The target is a TonB-like protein from Microvirga: MKQLAFGLTAVLLASTAAVAQQAPVGPPVNTLQEMGTALWSCWTPPPDTQNFQVTIRFSLKRSGEVLGKPMITYSTFNGTDEEQRIIMDRILASLDACTPVNLTPALGGAVAGRMLIMTFTSPSTKA

The starting nanobody, numbered sequentially along its chain: DVQLQASGGGSVQAGGSLRLSCVASQNISSFYVLGWYRQVPGSQRERVALIIGDKIFYAGSVEGRFTISRDNAKNSIYLQMNNLKPEDSAVYYCRAKLSSAYWGQGTQVTVSS

Predicted complex (target, then binder):
């Protein structure tokens, strides 16, 4: 009599219930231009505008998920440290809200692991 | 350490309506992304309706039938679901995000034909 008691077993199954990964966002995209449009669609500039420019560098997996952690490679900001932190958080939340990008298999293969650049600017009339 | 409590799910016949609620333990006015996702067992969780900054997004399958809203004074997010269809059956999860993401525990919606 052993064990069945491995009971065990059932337990494990419950705890490994499918880890939800998010479905790709929006309709399939087939070109770099469409991918850019999809990524930018979740960005809303802050309502109170300080002059800022922030460039992030990141990569996507073949699945359209962000690969690793996005890096800030350039930033300028004309305001308080708190305002800057909020802008940085909004930029990263925008990227999170629009990923995974719904890449076709061909585009996913072409862009997987490539360095992508997005530059976020204040909504003032830009020069 | 924000807790989200989802409620309002249940069973309804096709064509019926439900209103989901999500109450946050803290102020929701500072979150950039607020909204609702849904998941059928064995499938990926999908976006249903989001408030992103001052924009509102709906999945194409629910646009015109679902309405997302928020009440900052009650720290609450709502999803009004009208003209429900069997394919809307899922567990619905609310989410709030700025730096960290917080999820509600889910509320089941079952629509019978």
């Amino acid at each position: 009599m052993k064990q069945l008691a491995f009971g065990l077993t059932a337990v494990l199954l419950a705890s490994t219930a499918a880890v939800a990964q998010q479905a790709p966002v929006g309709p399939p995209v087939n070109t770099l231009q469409e991918m850019g449009t999809a990524l930018w669609s979740c960005w809303t500039p802050p309502p109170d505008t300080q002059n800022f420019q922030v460039t992030i560098r990141f990569s996507l997996k073949r699945s359209g998920e962000v690969l690793g952690k996005p890096m800030i490679t350039y930033s300028t900001f004309n305001g308080t440290d708190e305002e800057q932190r909020i802008i940085m958080d909004r930029i990263l939340a925008s990227l999170d809200a629009c990923t995974p990008v719904n890449l076709t298999p061909a585009l996913g293969g072409a862009v997987a692991g490539r360095m992508l650049i997005m530059t976020f600017t204040s909504p003032s009339t830009k020069a | 350490d924000v807790q989200l409590q989802a409620s309002g799910g249940g069973s309804v016949q096709a064509g019926g309506s439900l209103r989901l609620s999500c109450v946050a333990s803290q102020n929701i006015s500072s979150f950039y992304v607020l909204g609702w996702y849904r998941q059928v067992p064995g499938s990926q969780r999908e976006r249903v309706a989001l408030i992103i900054g001052d924009k509102i997004f709906y999945a194409g399958s629910v646009e015109g039938r679902f309405t997302i809203s928020r009440d900052n004074a009650k720290n609450s997010i709502y999803l009004q679901m009208n003209n429900l269809k069997p394919e809307d059956s899922a567990v619905y999860y609310c989410r709030a995000k700025l730096s960290s993401a917080y999820w509600g525990q889910g509320t089941q919606v079952t629509v019978s034909s």

Every structure and every statement about binding here comes from computation, not experiment.

The first variant carried Y32W and K55L. In the starting design, which served as the reference, Y32 of CDR1 hydrogen-bonded to the target backbone at C42 and T44 and packed against R90, A93 and S94. K55 of CDR2 hydrogen-bonded to the target backbone at S41 and W43. Predicted binding was far weaker, and no reliable complex emerged. Losing the hydroxyl, the amine or both may have been responsible.

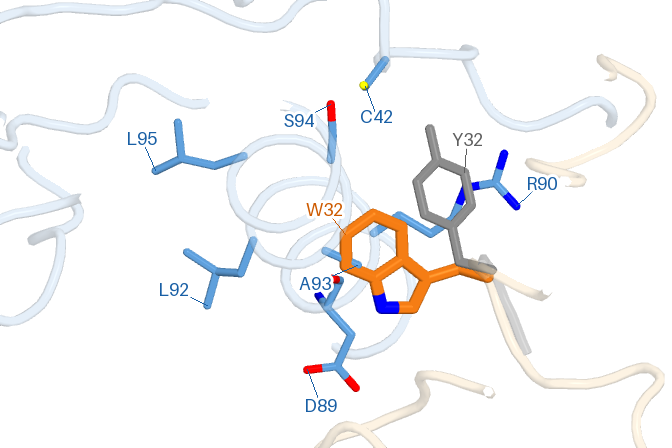
Y32W laid onto the reference pose near target C42, R90, A93 and S94, with the old side chain gray, the new one orange and target residues blue. The close-ups each come from a single predicted structure, whose polar contacts are dashed; only those that persist from model to model count as bonds in the text.

Y32P came with L98F, at a CDR3 leucine that rested on target D89 and R90. The variant ranked far worse, with no dependable binding mode. Proline may have distorted CDR1, though the bulkier phenylalanine could also have interfered.

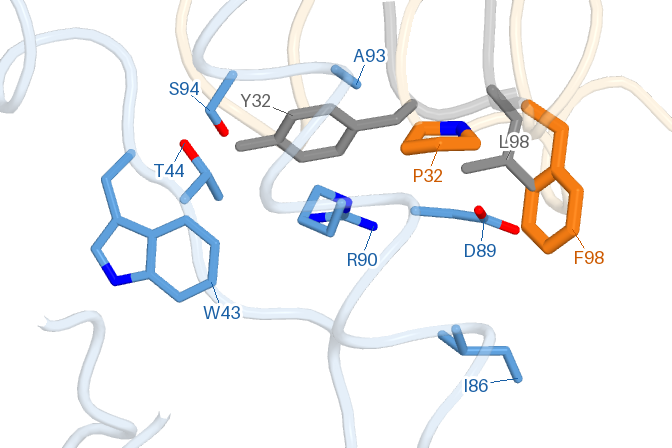
Y32P and L98F beside target T44, D89, R90 and A93.

Y32L replaced the same hydrogen-bonding tyrosine, while F57L changed a CDR2 residue with no steady target contact. Predicted affinity decreased. L32 touched only target A93, and binder L98 left target D89 and R90. New packing of L57 on target C42 and L50 on target A97 apparently could not compensate.

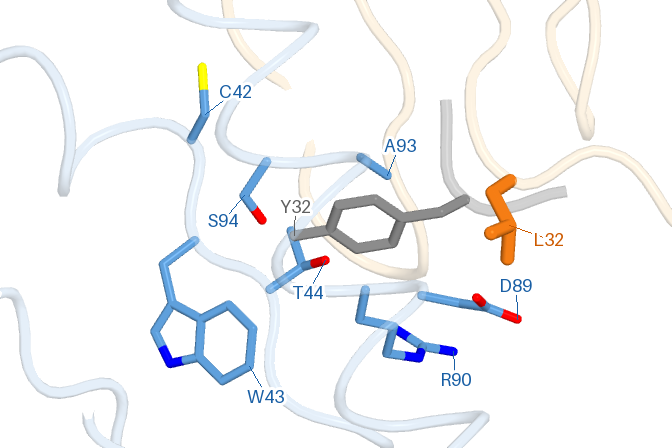
Y32L with target C42, T44, R90 and A93.

Y32I and F57P revisited that tyrosine and the unengaged phenylalanine. This variant was expected to be a far weaker binder and could not be placed confidently. Isoleucine lacks a hydroxyl, and proline can disrupt a strand, so either was suspect.

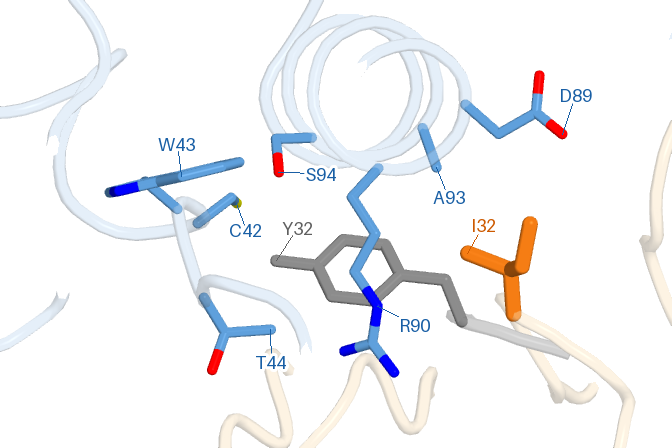
Y32I among target C42, T44, A93 and S94.

R95P changed a CDR3 arginine that formed a salt bridge with target D96. It ranked far worse. P95 made no steady contact and the pose shifted, separating binder R47 from target V25 and binder K55 from target S41 and W43. The bridge probably anchored the pose, although proline may also have strained the backbone.

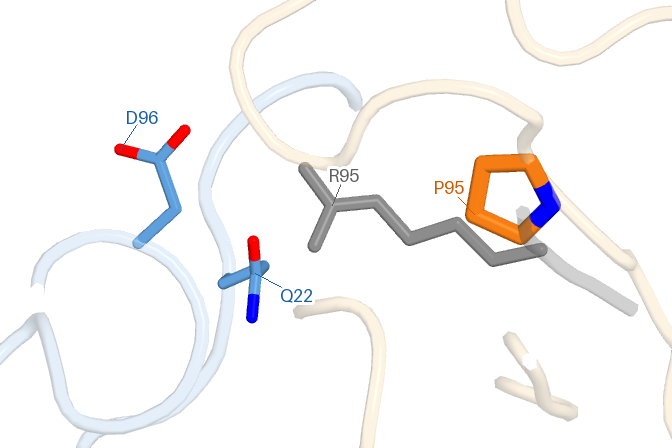
R95P with target Q22 and D96.

I52V was paired with F57Y. In CDR2, I52 packed on target C42 and made a backbone hydrogen bond to target T44, whereas F57 had no steady partner. Predicted binding was much weaker, and the pose was uncertain. Both edits were chemically modest, and the contacts did not explain the drop.

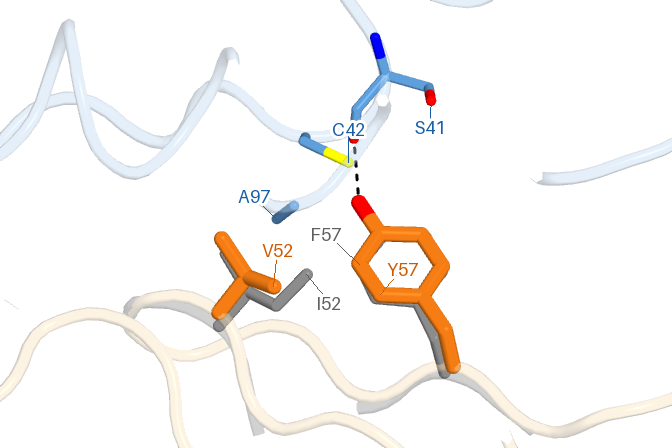
I52V and F57Y near target S41, C42 and A97.

Y32R and K55D altered the tyrosine and lysine that hydrogen-bonded to the target backbone between S41 and T44. Predicted affinity decreased sharply, leaving no credible complex. Aspartate cannot donate hydrogen bonds to backbone carbonyls, and the new arginine may have been repelled by target R90.

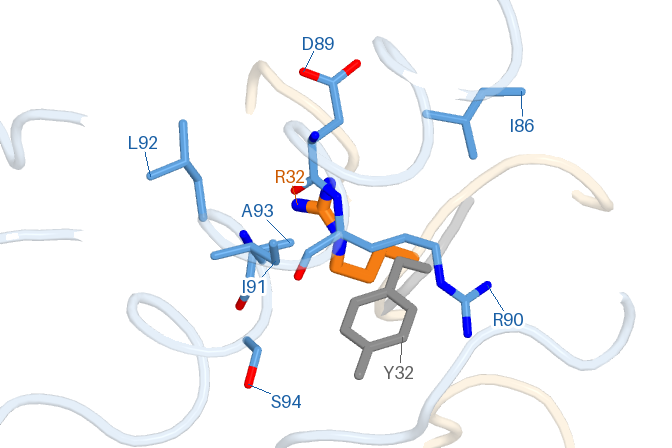
Y32R laid onto the reference pose near target D89, R90 and A93.

K97R changed a CDR3 lysine that packed against target A93 and D96. The variant ranked better and became the reference. R97 kept that packing and added a salt bridge to target D96, while binder Y32 gained packing on target T44. Arginine's longer reach and broad guanidinium group probably suited the carboxylate better.

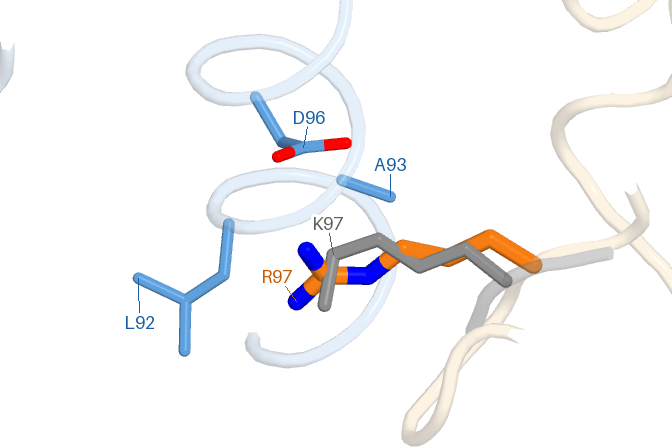
K97R with target L92, A93 and D96.

On this background, F57K replaced the unengaged phenylalanine and L98E the leucine lying on target D89 and R90. Predicted binding was stronger, and both edits were carried forward. K57 hydrogen-bonded to target S41 and packed on C42, E98 only grazed target D89 and A93, and binder Y32 gained a hydrogen bond to target S94. The new lysine contacts offered the simplest explanation, but neither edit was tested alone.

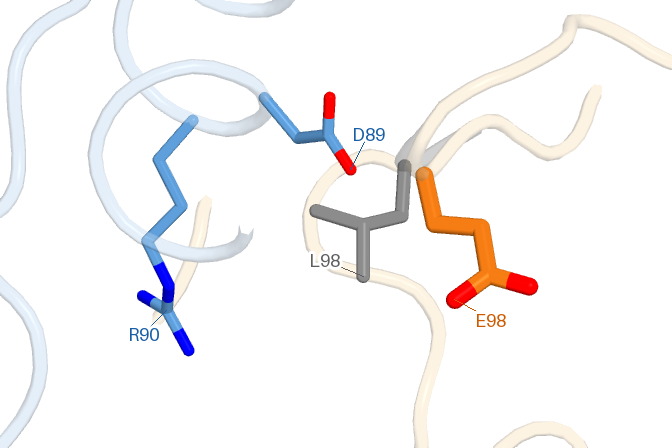
L98E beside target D89 and R90.

Y32D removed the tyrosine that now hydrogen-bonded to target C42, T44 and S94 and packed on T44, R90 and A93. Predicted affinity decreased. D32 formed a salt bridge with target R90 and still packed on R90 and A93, but the tyrosine's hydrogen bonds disappeared, as did that from binder I52 to target T44. Added packing by V33 on target A93 and I52 on target S94 did not make up the difference. Aspartate was probably too short to span the site.

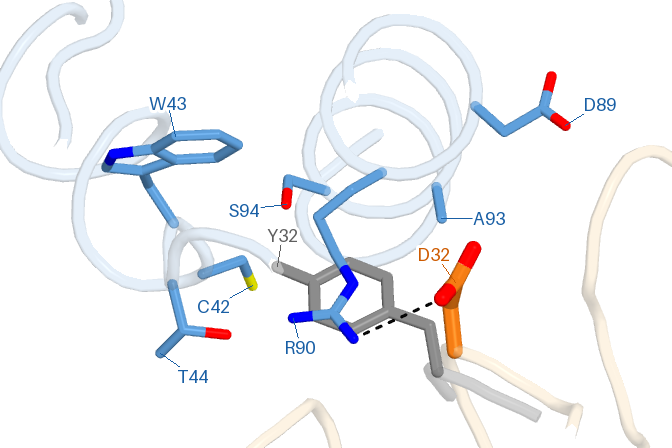
Y32D with target C42, T44, R90 and S94.

Y32K and R95E changed that tyrosine and the arginine bridging to target D96. The variant ranked far worse and yielded no trustworthy pose. Each edit may have brought like charges together, K32 near target R90 and E95 near target D96.

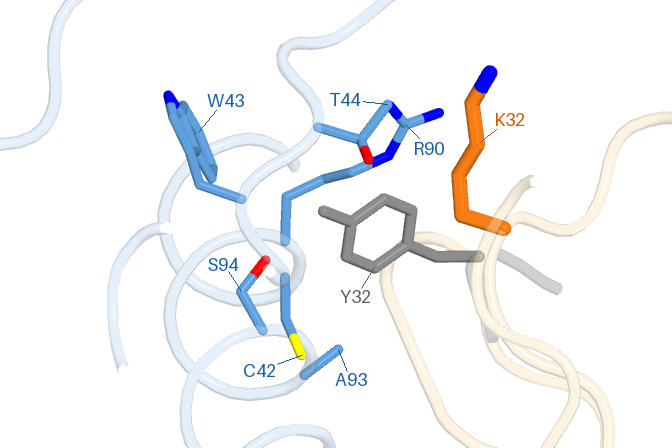
Y32K near target T44, R90, A93 and S94.

L50K replaced a CDR2 leucine touching target A97, and S99D a CDR3 serine touching target D89. A much weaker binder was expected, with no settled binding mode. Burying lysine against alanine or setting aspartate beside aspartate could each have been costly.

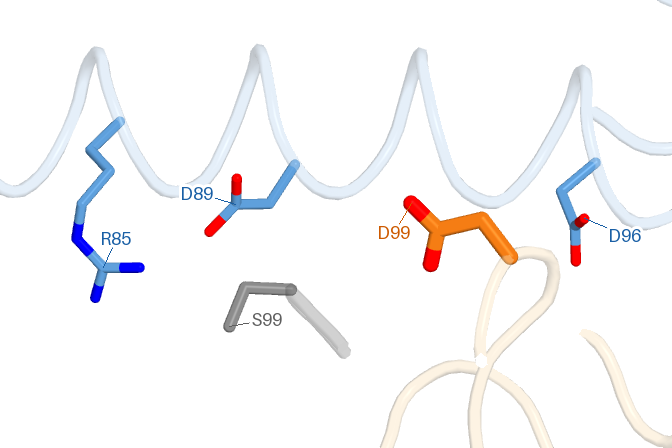
S99D laid onto the reference pose with target R85, D89 and D96.

I52F and R97S changed the isoleucine at target C42 and T44 and the arginine at target A93 and D96. Predicted binding was far weaker, and the complex could not be modelled reliably. Serine could not keep the salt bridge, and phenylalanine may have fitted poorly.

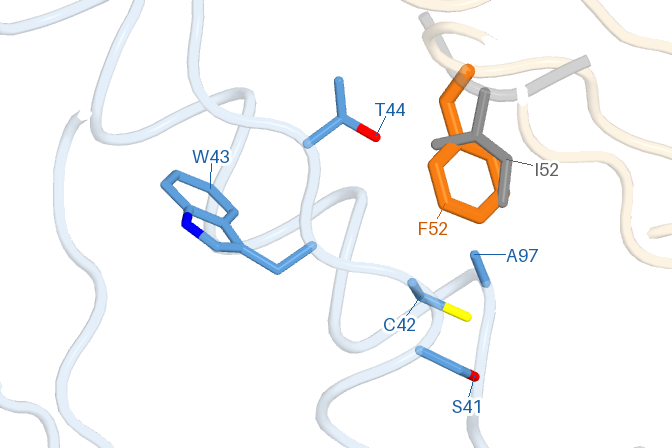
I52F near target C42, T44 and A97.

I52N and K55T edited the CDR2 residues that contacted the target from S41 to T44. Predicted affinity decreased steeply, with no convincing pose. Asparagine offered less hydrophobic surface, and threonine probably lacked lysine's reach.

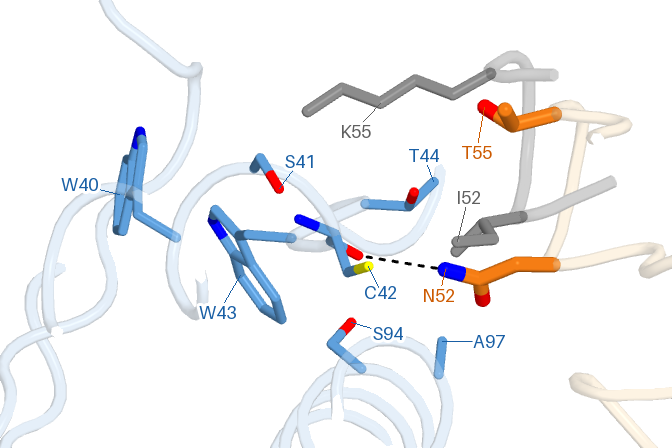
I52N and K55T along target S41, C42, W43 and T44.

I52Q alone replaced the isoleucine that packed on target C42 and bonded to T44. It ranked far worse and left the pose unresolved. Glutamine retains the same backbone groups, so the loss pointed to isoleucine's shape or hydrophobicity.

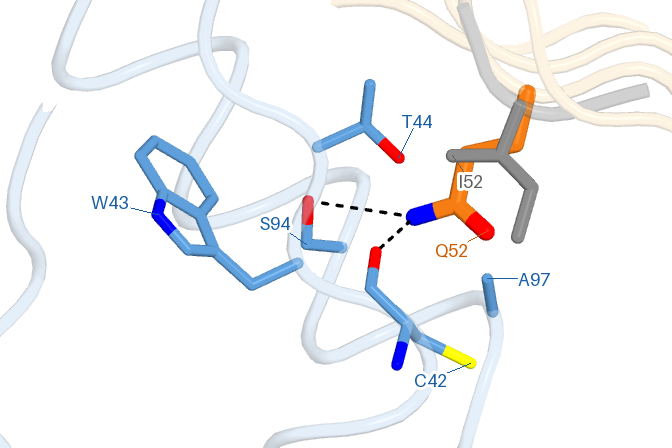
I52Q with target C42, T44 and A97.

Y32L and I52F changed both residues contacting target C42 and T44. The variant was expected to bind far more weakly, and no reliable arrangement was found. Leucine alongside F57L had still allowed a pose, which hinted that F52 added to the damage, though the backgrounds differed.

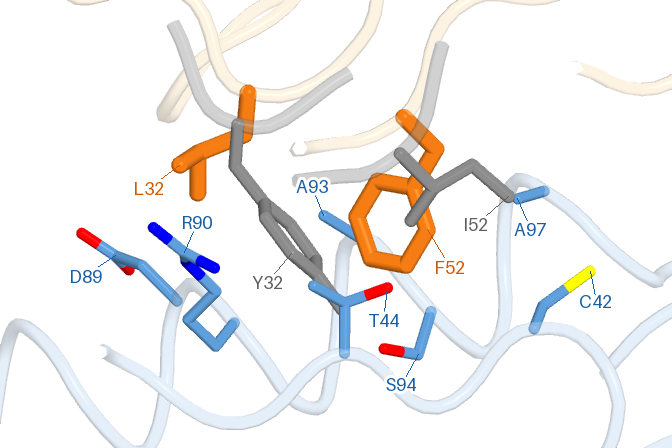
Y32L and I52F around target C42, T44, A93 and S94.

V33Y enlarged a CDR1 valine that merely brushed target A93, and R95K swapped the arginine paired with target D96. Predicted binding was about the same, so the reference stayed. K95 kept the bridge, and Y33 hydrogen-bonded to the target backbone at C42 and packed on R90, A93, S94 and A97. However, binder L50 lost target A97 and binder I52 lost its bond to target T44, so gains and losses may have cancelled.

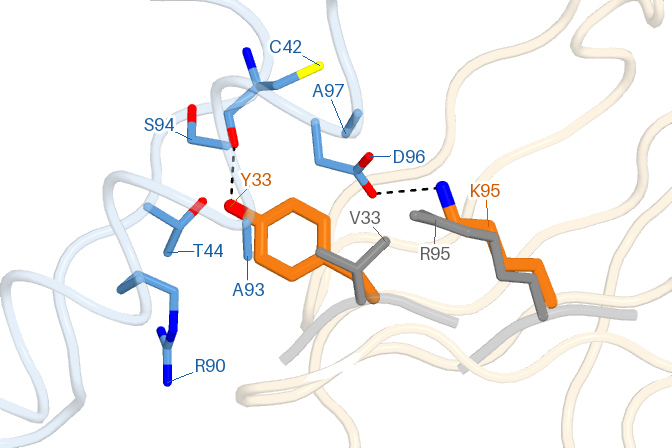
V33Y and R95K with target C42, A93, D96 and A97.

L50I and S99K changed the leucine on target A97 and the serine on target D89. Predicted affinity increased, and this variant became the reference. I50 touched target A97 only lightly, while K99 packed on target D89 without a salt bridge. A positive charge near that aspartate may have helped, but the contacts did not settle which edit mattered.

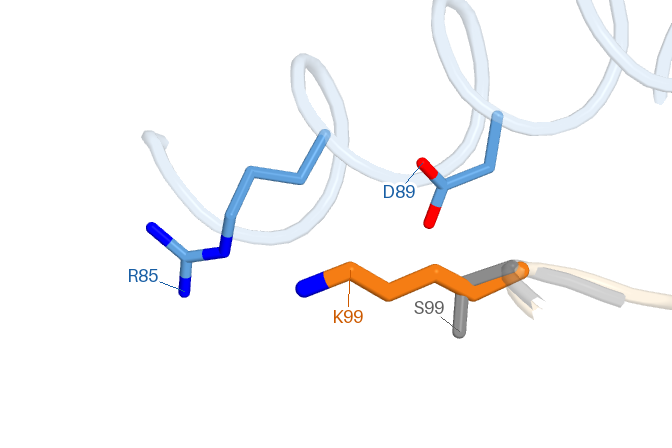
S99K with target R85 and D89.

I50T and E98D altered residues in faint contact with the target, I50 at A97 and E98 at I86, D89, R90 and A93. The variant ranked far worse. The pose shifted, T50 had no steady contact, and D98 just skimmed target D89 and A93. Binder I52 gained target A97, but Y32 lost its bond to target S94, and framework residues Y37 and Q44 lost contacts with target Q22 and A20, respectively. The edited residues may have supported the pose indirectly.

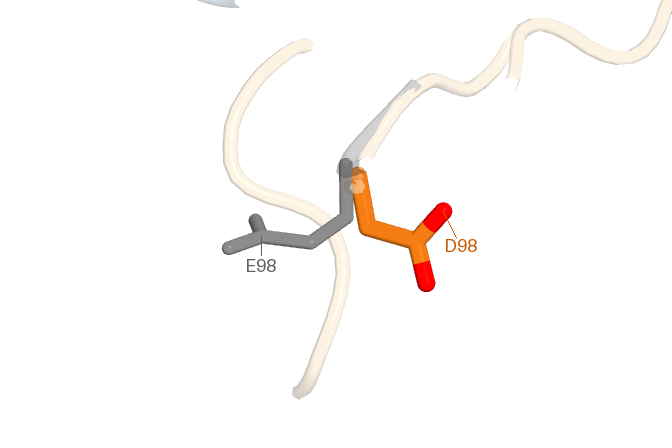
E98D, with the old binder laid onto the new pose and no target residue close enough to draw.

The best design carried L50I, F57K, K97R, L98E and S99K. It ranked far better than the start and had a confidently predicted interface.

Its sequence was: DVQLQASGGGSVQAGGSLRLSCVASQNISSFYVLGWYRQVPGSQRERVAIIIGDKIKYAGSVEGRFTISRDNAKNSIYLQMNNLKPEDSAVYYCRAREKSAYWGQGTQVTVSS

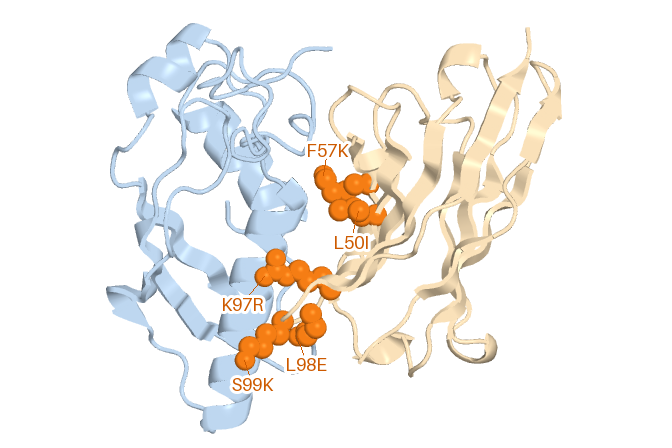
The final complex, with the target pale blue, the binder pale orange and the changed side chains as orange spheres.

The predictions favored keeping tyrosine at binder position 32, where it linked target C42 and T44 to the helix bearing R90, A93 and S94. They also favored isoleucine at 52 against target C42, with lysines at 55 and 57 hydrogen-bonding around target S41. Every variant replacing Y32, I52 or K55 ranked worse, although most carried a second edit.

The target's acidic patch favored positive binder side chains: arginine at 97 and arginine or possibly lysine at 95 for D96, and perhaps lysine at 99 for D89. Isoleucine at 50 and glutamate at 98 were supported only as members of pairs. Binder framework residues Y37, Q44, R45 and R47 held the target loop from A20 to V25 and were never varied.

The predictions argued against proline at binder position 95, glutamine at 52 and trading the hydrogen bonds of Y32 for a salt bridge. Less directly, they discouraged acidic side chains facing target D89 or D96 from binder positions 99 and 95.